The starting design was a 64-residue minibinder that laid two helices against a mostly loop-built surface of its target, a bacterial DUF192 domain-containing protein.

Target sequence: MKKSLVILAALGWVFCAGQAAKDKFVKVYLPDGFAVTAELAVTDEARQQGLMYREKMAENQGMLFVFEGEDIHAFWMKNMRFAIDIIWLDSQKRIVHLESSVPPCAGDPCPSYVPKSSAMYVLELDSGAAERHGLELYKRLEFVLPKALPGNAPAVQPD

Starting design: QMSEEDRRIYRALQSAMAVLRALIRYYLQREDNGDGDDEDERILDELYRMLATAHQMAGELAQQ

The predicted pose of the binder on its target:
């Protein structure tokens, strides 16, 4: 139970405790209606890790980074193994900056990608997704965050 | 595996990035309000470069 898995940690019982927090996923609907199953990155550690060392990502998968406040959140491709599209969203879930087909970092120092607008969320998608789905500035995505975000007790962000 | 010195530098870089983000927000707000000019663009370019550099440096410390 996914929504699911996190909830059963409540004591579903016991020995499941440690892993449930990191398995949180959310469905993100792109402006064309395409659904992405996005892994949530809401703690500082999860956001720093991101998709590092992952072998691949399917076209219907992604990662949604959730921040504590709207700000200029820079990203990099350190330890990435595949190219991605990086989509910055404001607090109203509108696209405010895009970086398409961002390659893995070839070696130190890794370039940083700095958005031209403040963002509350960042969605990382399969490379080329922005073109395939017509992602453009100010188009709005749809998703509903869990009320209790994984790994954020007690500093859980509202949503 | 950061040393104590590296942790102090990391914190300083985080503080510097906070200031850079605030300045970037200020100039972006001016542009949105129609108050921006050609000098604003040059300043923003510098601020973006500085933020990118600080982000790089902080990340390298965290990954060692």
């Amino acid at each position: 139970m996914k929504k699911s898995l996190v909830i059963l940690a409540a004591l579903g019982w016991v020995f499941c405790a440690g892993q449930a927090a990191k398995d949180k996923f959310v469905k993100v609907y792109l402006p064309d209606g395409f659904a992405v199953t996005a892994e949530l990155a809401v703690t500082d550690e999860a956001r720093q890790q991101g998709l590092m060392y992952r072998e691949k990502m399917a076209e219907n998968q992604g990662m949604l980074f959730v921040f504590e406040g709207e700000d200029i959140h820079a990203f990099w491709m350190k330890n990435m193994r595949f190219a991605i599209d990086i989509i910055w969203l404001d607090s109203q879930k509108r696209i405010v900056h895009l970086e398409s087909s961002v390659p893995p970092c070839a070696g130190d120092p890794c370039p940083s990608y700095v958005p031209k607008s403040s963002a509350m969320y960042v969605l990382e998608l399969d490379s080329g997704a922005a073109e395939r789905h017509g992602l453009e500035l100010y188009k709005r995505l749809e998703f509903v965050l869990p009320k209790a975000l994984p790994g954020n007790a007690p500093a859980v962000q509202p949503d | 595996q950061m040393s104590e010195e590296d942790r102090r530098i990391y914190r300083a870089l985080q503080s510097a990035m906070a200031v850079l983000r605030a300045l970037i927000r200020y100039y972006l707000q001016r542009e949105d309000n129609g108050d921006g000019d050609d000098e604003d663009e040059r300043i923003l370019d510098e601020l973006y470069r500085m933020l990118a550099t600080a982000h790089q440096m902080a990340g390298e410390l965290a990954q060692q």

On the binder's first helix, R21 and R25 formed salt bridges with target D71, while R21 and I24 leaned on target I72. The second helix ran from Y48, against target V114 and K116, to Q63, against target M52. Midway along it, H55 nestled among target A74, F75, W76 and S112. Plausible as they may seem, all structures and binding effects described here were computed, not measured. Each mutant was made from, and compared with, the best design so far, called the working design.

## Mutant 1: A62→L

A62→L, near the end of the second helix, made the design more likely to bind, by the model. Alanine had made no lasting contact, whereas the longer leucine reached target Q48, probably burying extra surface at the edge of the site. The change was kept.

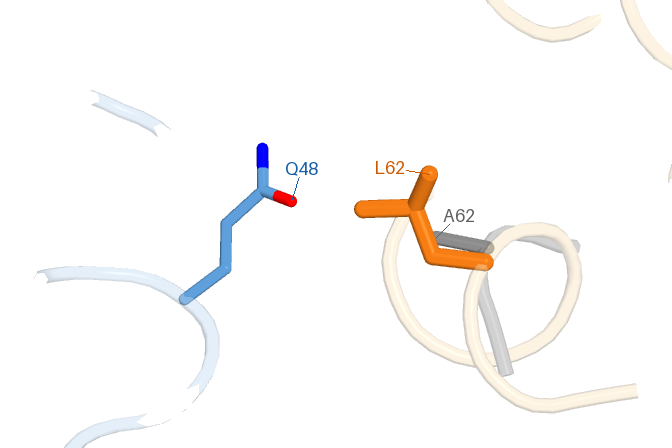
A62→L beside target Q48, with the old side chain in gray, the new one in orange and the target in blue. Only one of the repeated predictions is pictured each time, with dashes for its possible hydrogen bonds; the text follows the consensus of the predictions, so the two can differ.

## Mutant 2: H55→M/L62→N

With H55→M/L62→N, binding was predicted to be far less likely, and the pair was discarded. The model could no longer place the binder reliably. Methionine cannot reproduce the histidine's hydrogen bonds to target S112 and the A74 backbone, and asparagine is more polar than the leucine that lay against target Q48, so either change could have contributed.

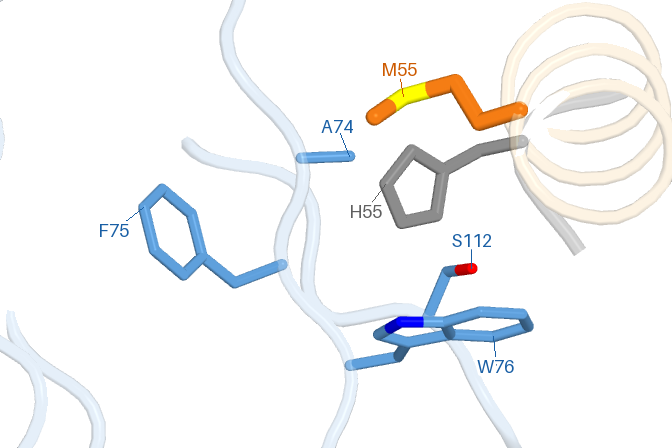
H55→M among target A74, F75, W76 and S112.

## Mutant 3: H55→S

H55→S alone left the design far less likely to bind in the model, and histidine stayed. No dependable pose emerged. Serine can form hydrogen bonds, but is presumably too short to bridge target A74 and S112 while filling the space beside F75 and W76.

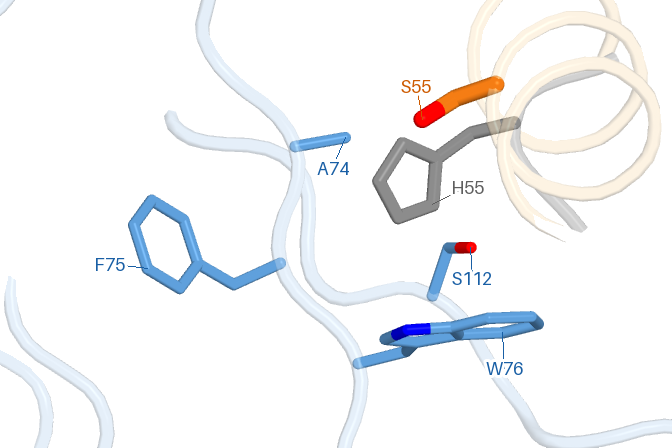
H55→S with target A74, F75, W76 and S112.

## Mutant 4: Y48→R

The model judged Y48→R, on the second helix, more likely to bind, and it entered the working design. Like tyrosine, arginine lay along target V114 and K116, but it added a hydrogen bond to the K116 backbone. Binder L51 also gained contact with target V114. A long side chain ending in hydrogen-bond donors seemed to suit this loop, despite the lysine's like charge.

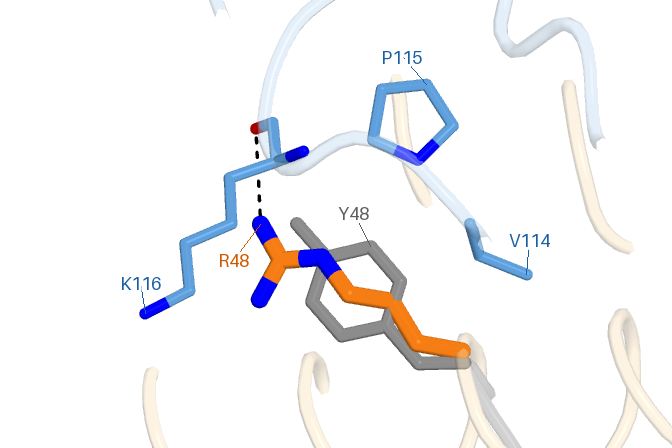
Y48→R alongside target V114, P115 and K116.

## Mutant 5: R21→W

On the first helix, R21→W made predicted binding far less likely and was rejected. Arginine had supplied both a countercharge for target D71 and packing against I72. A bulky, neutral tryptophan cannot form that salt bridge, although without a trustworthy pose the effects of charge and shape could not be separated.

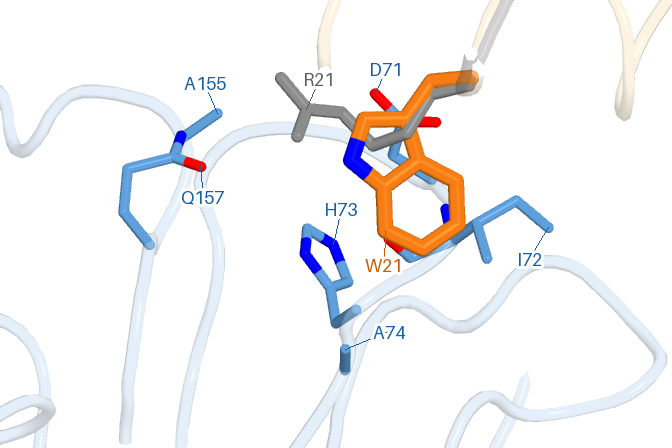
R21→W, superimposed on the earlier design's pose, near target D71, I72, H73 and A74.

## Mutant 6: Q56→T

Q56→T gave a design far more likely to bind, by the model, and was carried forward. In the working design, this second-helix glutamine had touched target P109 and hydrogen-bonded to the C110 backbone. Threonine kept that bond and added one to target S112, suggesting that its short, less flexible side chain held a hydroxyl just where the loop could use it. Nearby, binder E60 came against target P109, and binder A52 exchanged its backbone hydrogen bond to S112 for packing.

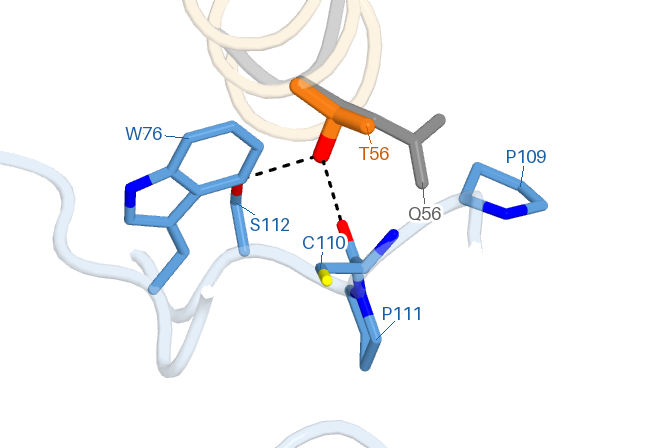
Q56→T facing target W76, P109, C110, P111 and S112.

## Mutant 7: Q1→G

After Q1→G, the modelled likelihood of binding was about the same, so glutamine remained. Neither residue, at the binder's amino terminus, made steady contact with the target.

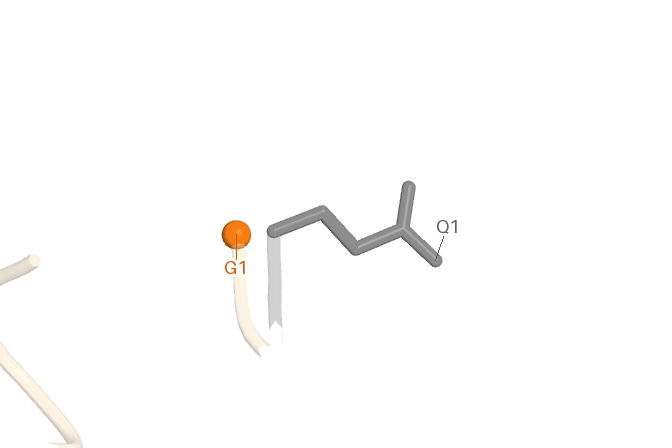
Q1→G, with no target residue near enough to be drawn.

## Mutant 8: I24→L/L51→F

The model rated I24→L/L51→F, one change on each helix, far less likely to bind, and neither was kept. Both positions still touched target I72, and phenylalanine reached A74 as well as V114. Binder R48, however, lost its hydrogen bond to target K116, and binder R21 traded packing on I72 for a bond to its backbone. The reshaped hydrophobic pair may have shifted the helices, though neither change could be blamed alone.

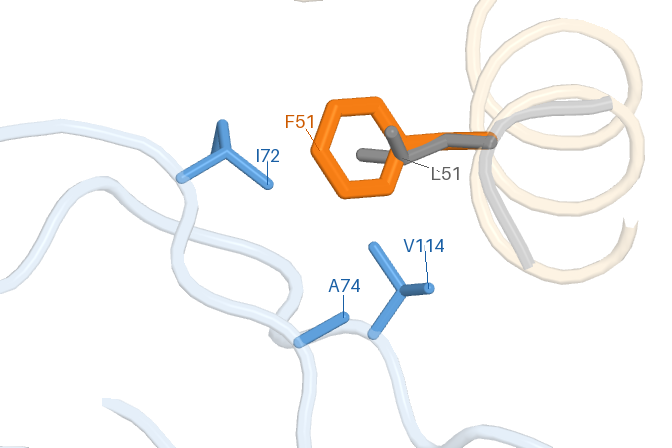
L51→F against target I72, A74 and V114.

## Mutant 9: L51→W

Binding became far less likely with L51→W, according to the model, and leucine was retained. It had fitted against target I72 and V114, whereas the mutant found no convincing pose. As the phenylalanine mutant had hinted, this hydrophobic patch may lack room for an aromatic ring.

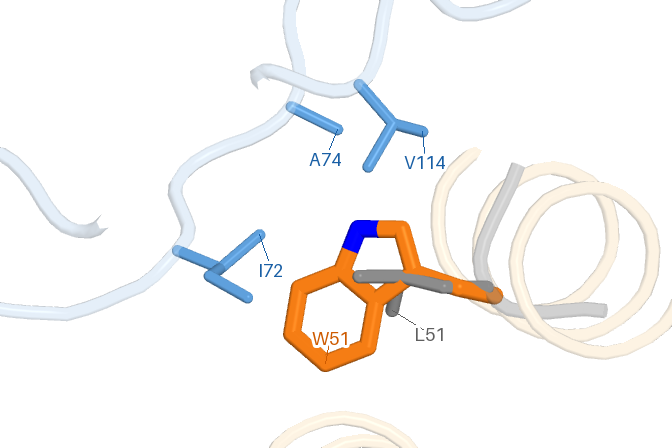
L51→W with target I72, A74 and V114.

## Mutant 10: L28→V/Q63→S

L28→V/Q63→S was predicted to be less likely to bind and was set aside. On the first helix, L28 had grazed target I72, K116, S117 and S118; valine grazed only K116. Serine gave up the glutamine's packing on target M52 and W76 and merely brushed K78. Both side chains became shorter, and either loss of reach could have mattered.

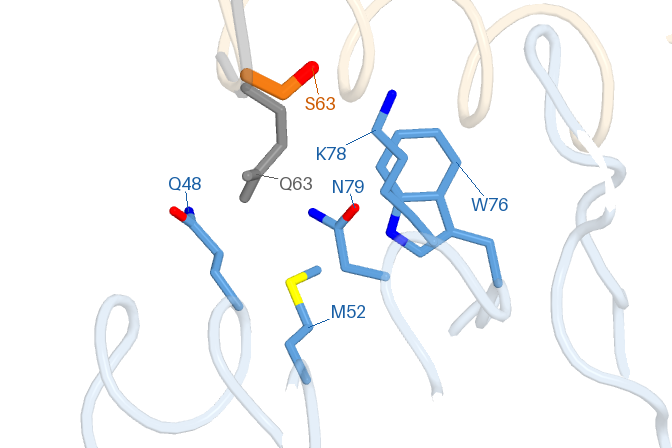
Q63→S near target Q48, M52, W76, K78 and N79.

## Mutant 11: Y26→M/Q63→M

Together, Y26→M/Q63→M made binding more likely in the model, and both joined the working design. Position 26, on the first helix, had no stable target contact before or after. Binder M63 kept the contacts with target M52 and W76 and added Q48. A flexible, nonpolar side chain suits methionine and tryptophan neighbours, making this a plausible explanation, but the two changes were never tested separately.

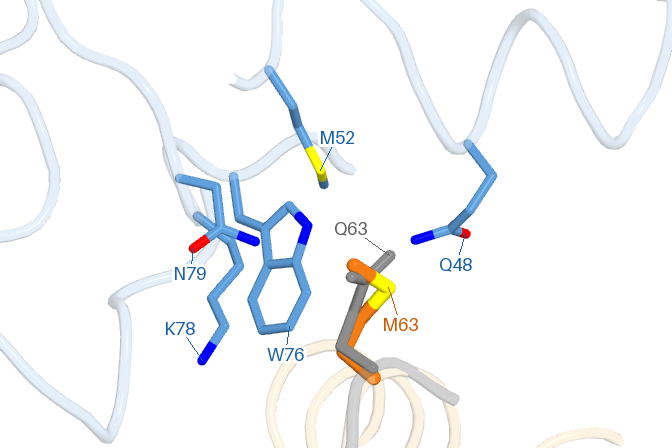
Q63→M near target Q48, M52, W76, K78 and N79.

## Mutant 12: R48→K/E60→N

The computed likelihood of binding fell sharply with R48→K/E60→N, which was dropped. Lysine still lay along target V114 and K116 but lacked arginine's hydrogen bond to the backbone. Asparagine removed a negative charge close to target D108 and rested on W76 instead of P109. Any relief from repulsion was apparently outweighed, perhaps by the lost bond or the altered packing.

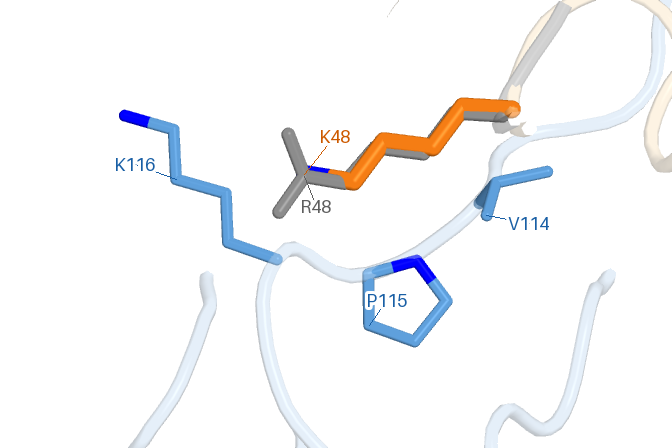
R48→K alongside target V114, P115 and K116.

## Mutant 13: H55→W

By the model, H55→W was far less likely to bind, and it was not adopted. Tryptophan still touched target A74, F75 and W76 but made neither of the histidine's hydrogen bonds. Binder R21 lost its salt bridge, and binder L51 and A52 parted from target V114 and S112, as though the larger ring had displaced the helices. New contacts with target K78 and the I72 backbone evidently did not compensate.

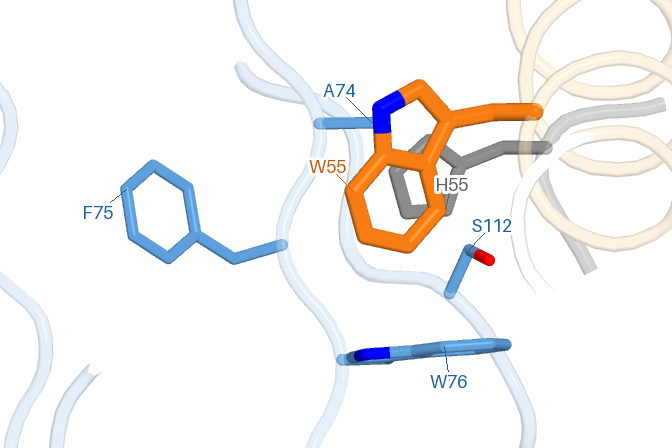
H55→W among target A74, F75, W76 and S112.

## Mutant 14: R48→I/H55→Q

Combining R48→I/H55→Q made predicted binding far less likely, leaving the working design as it was. Isoleucine preserved the packing on target V114 and K116, but its side chain cannot hydrogen-bond. Glutamine touched target A74 and S112 without bonding to them and lost F75 and W76. Among other shifts, binder R21 lost its salt bridge to target D71, while binder D45 gained one to K116. Both changes removed hydrogen bonds, so the cost may have been shared.

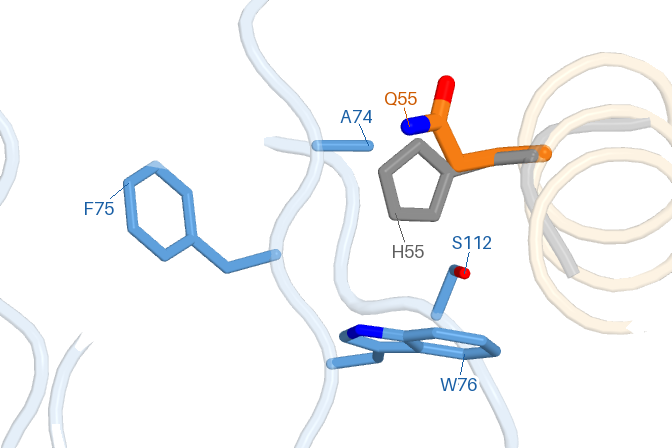
H55→Q among target A74, F75, W76 and S112.

## Mutant 15: E41→G

E41→G left the design about as likely to bind, by the model, and was not taken up. This second-helix position had no lasting target contact with either residue. Elsewhere, binder R48 lost its hydrogen bond, while binder E60 left target P109 for D108 and a salt bridge with K78. These distant shifts may have offset each other or reflected variation between predictions.

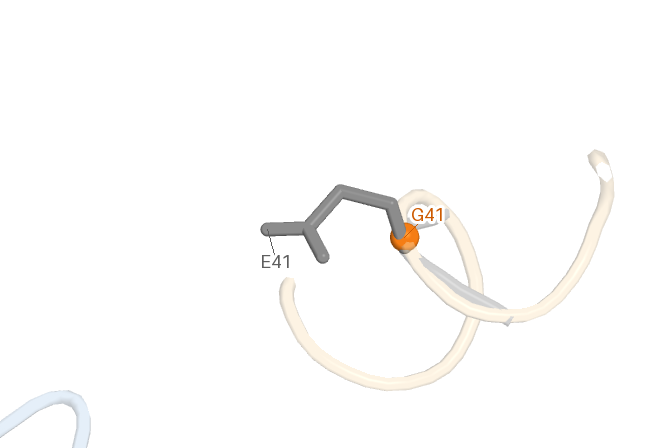
E41→G, with the old binder superimposed on the new pose and no target residue close enough to be drawn.

## Mutant 16: L28→V/H55→R

The model found L28→V/H55→R far less likely to bind, and both changes were abandoned. The binder could not be docked with confidence. Its L28 had only skimmed the target, whereas H55 was closely surrounded, so a long, charged arginine may have fitted poorly. Valine had also appeared in an earlier unfavorable pair, however, and could not be cleared.

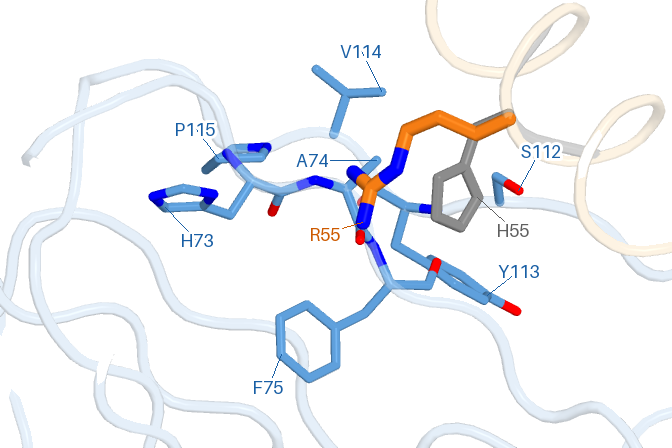
H55→R, overlaid on the earlier design's pose, near target A74, F75, S112, Y113 and V114.

## Mutant 17: G59→M

With G59→M, binding was predicted to be about as likely as before, and glycine stayed. Methionine turned a glancing contact between the second helix and target W76 into real packing. Meanwhile, binder R21 swapped its salt bridge with target D71 for a hydrogen bond to the I72 backbone, possibly cancelling any gain.

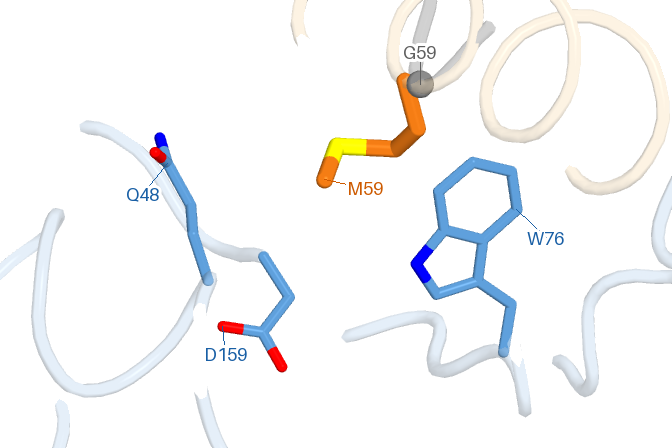
G59→M near target Q48, W76 and D159.

## Mutant 18: R25→L

R25→L, on the first helix, scarcely altered the modelled likelihood of binding and was not retained. The salt bridge with target D71 gave way to hydrophobic contact with I72, and binder E60 paired with target K78. This second arginine thus seemed replaceable, perhaps because binder R21 still met the charge of D71.

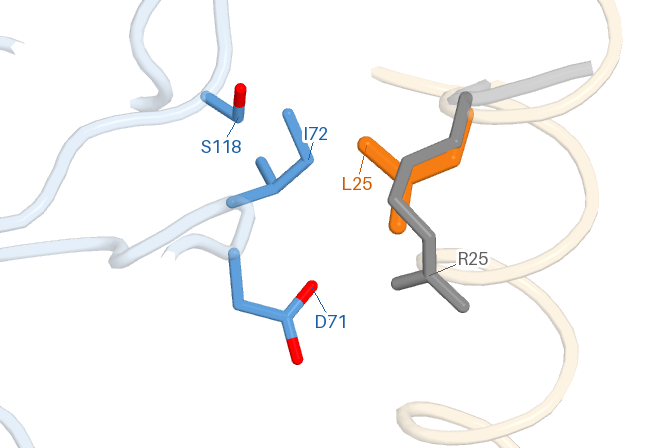
R25→L beside target D71, I72 and S118.

## The final design and the target's preferences

The best design overall was mutant 11, which carried Y26→M/Y48→R/Q56→T/A62→L/Q63→M. By the model, it was far more likely to bind than the starting design, and its interface was predicted with confidence.

Final design: QMSEEDRRIYRALQSAMAVLRALIRMYLQREDNGDGDDEDERILDELRRMLATAHTMAGELLMQ

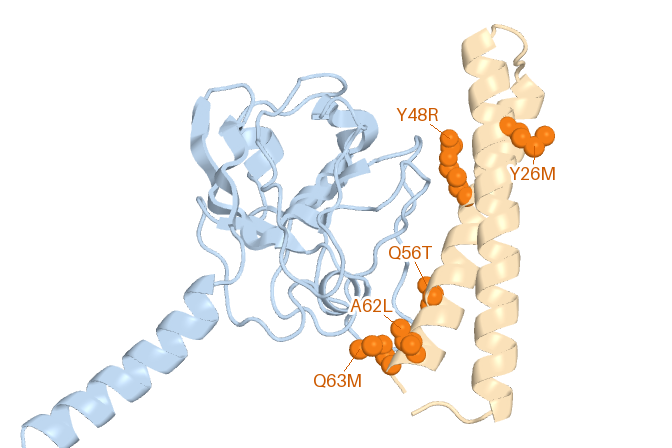
The whole final complex, with the target in pale blue, the binder in pale orange and the side chains that differ from the start as orange spheres.

At the centre of the interface, the predictions favored side chains that hydrogen-bond to the target's loops: histidine at binder position 55 for S112 and the A74 backbone, threonine at 56 for S112 and the C110 backbone, and, further along, arginine at 48 for the K116 backbone. Around these, they favored arginine at 21 opposite target D71, and medium-sized aliphatic residues at 24 and 51 against target I72. At the end of the second helix, they preferred nonpolar side chains with reach: leucine at 62 for target Q48 and probably methionine at 63 for target Q48, M52 and W76.

The predictions argued against replacing binder H55, since every mutant that did so fared far worse, and against large aromatic residues at 21 or 51. Shortening 28 and 63, or altering 48 and 60, was also disfavored, though only as pairs. The changes tried at 1, 25, 41 and 59 made little difference. Extra contact alone was no guarantee of improvement; it appeared to help when the existing hydrogen bonds and the salt bridge from binder R21 stayed in place.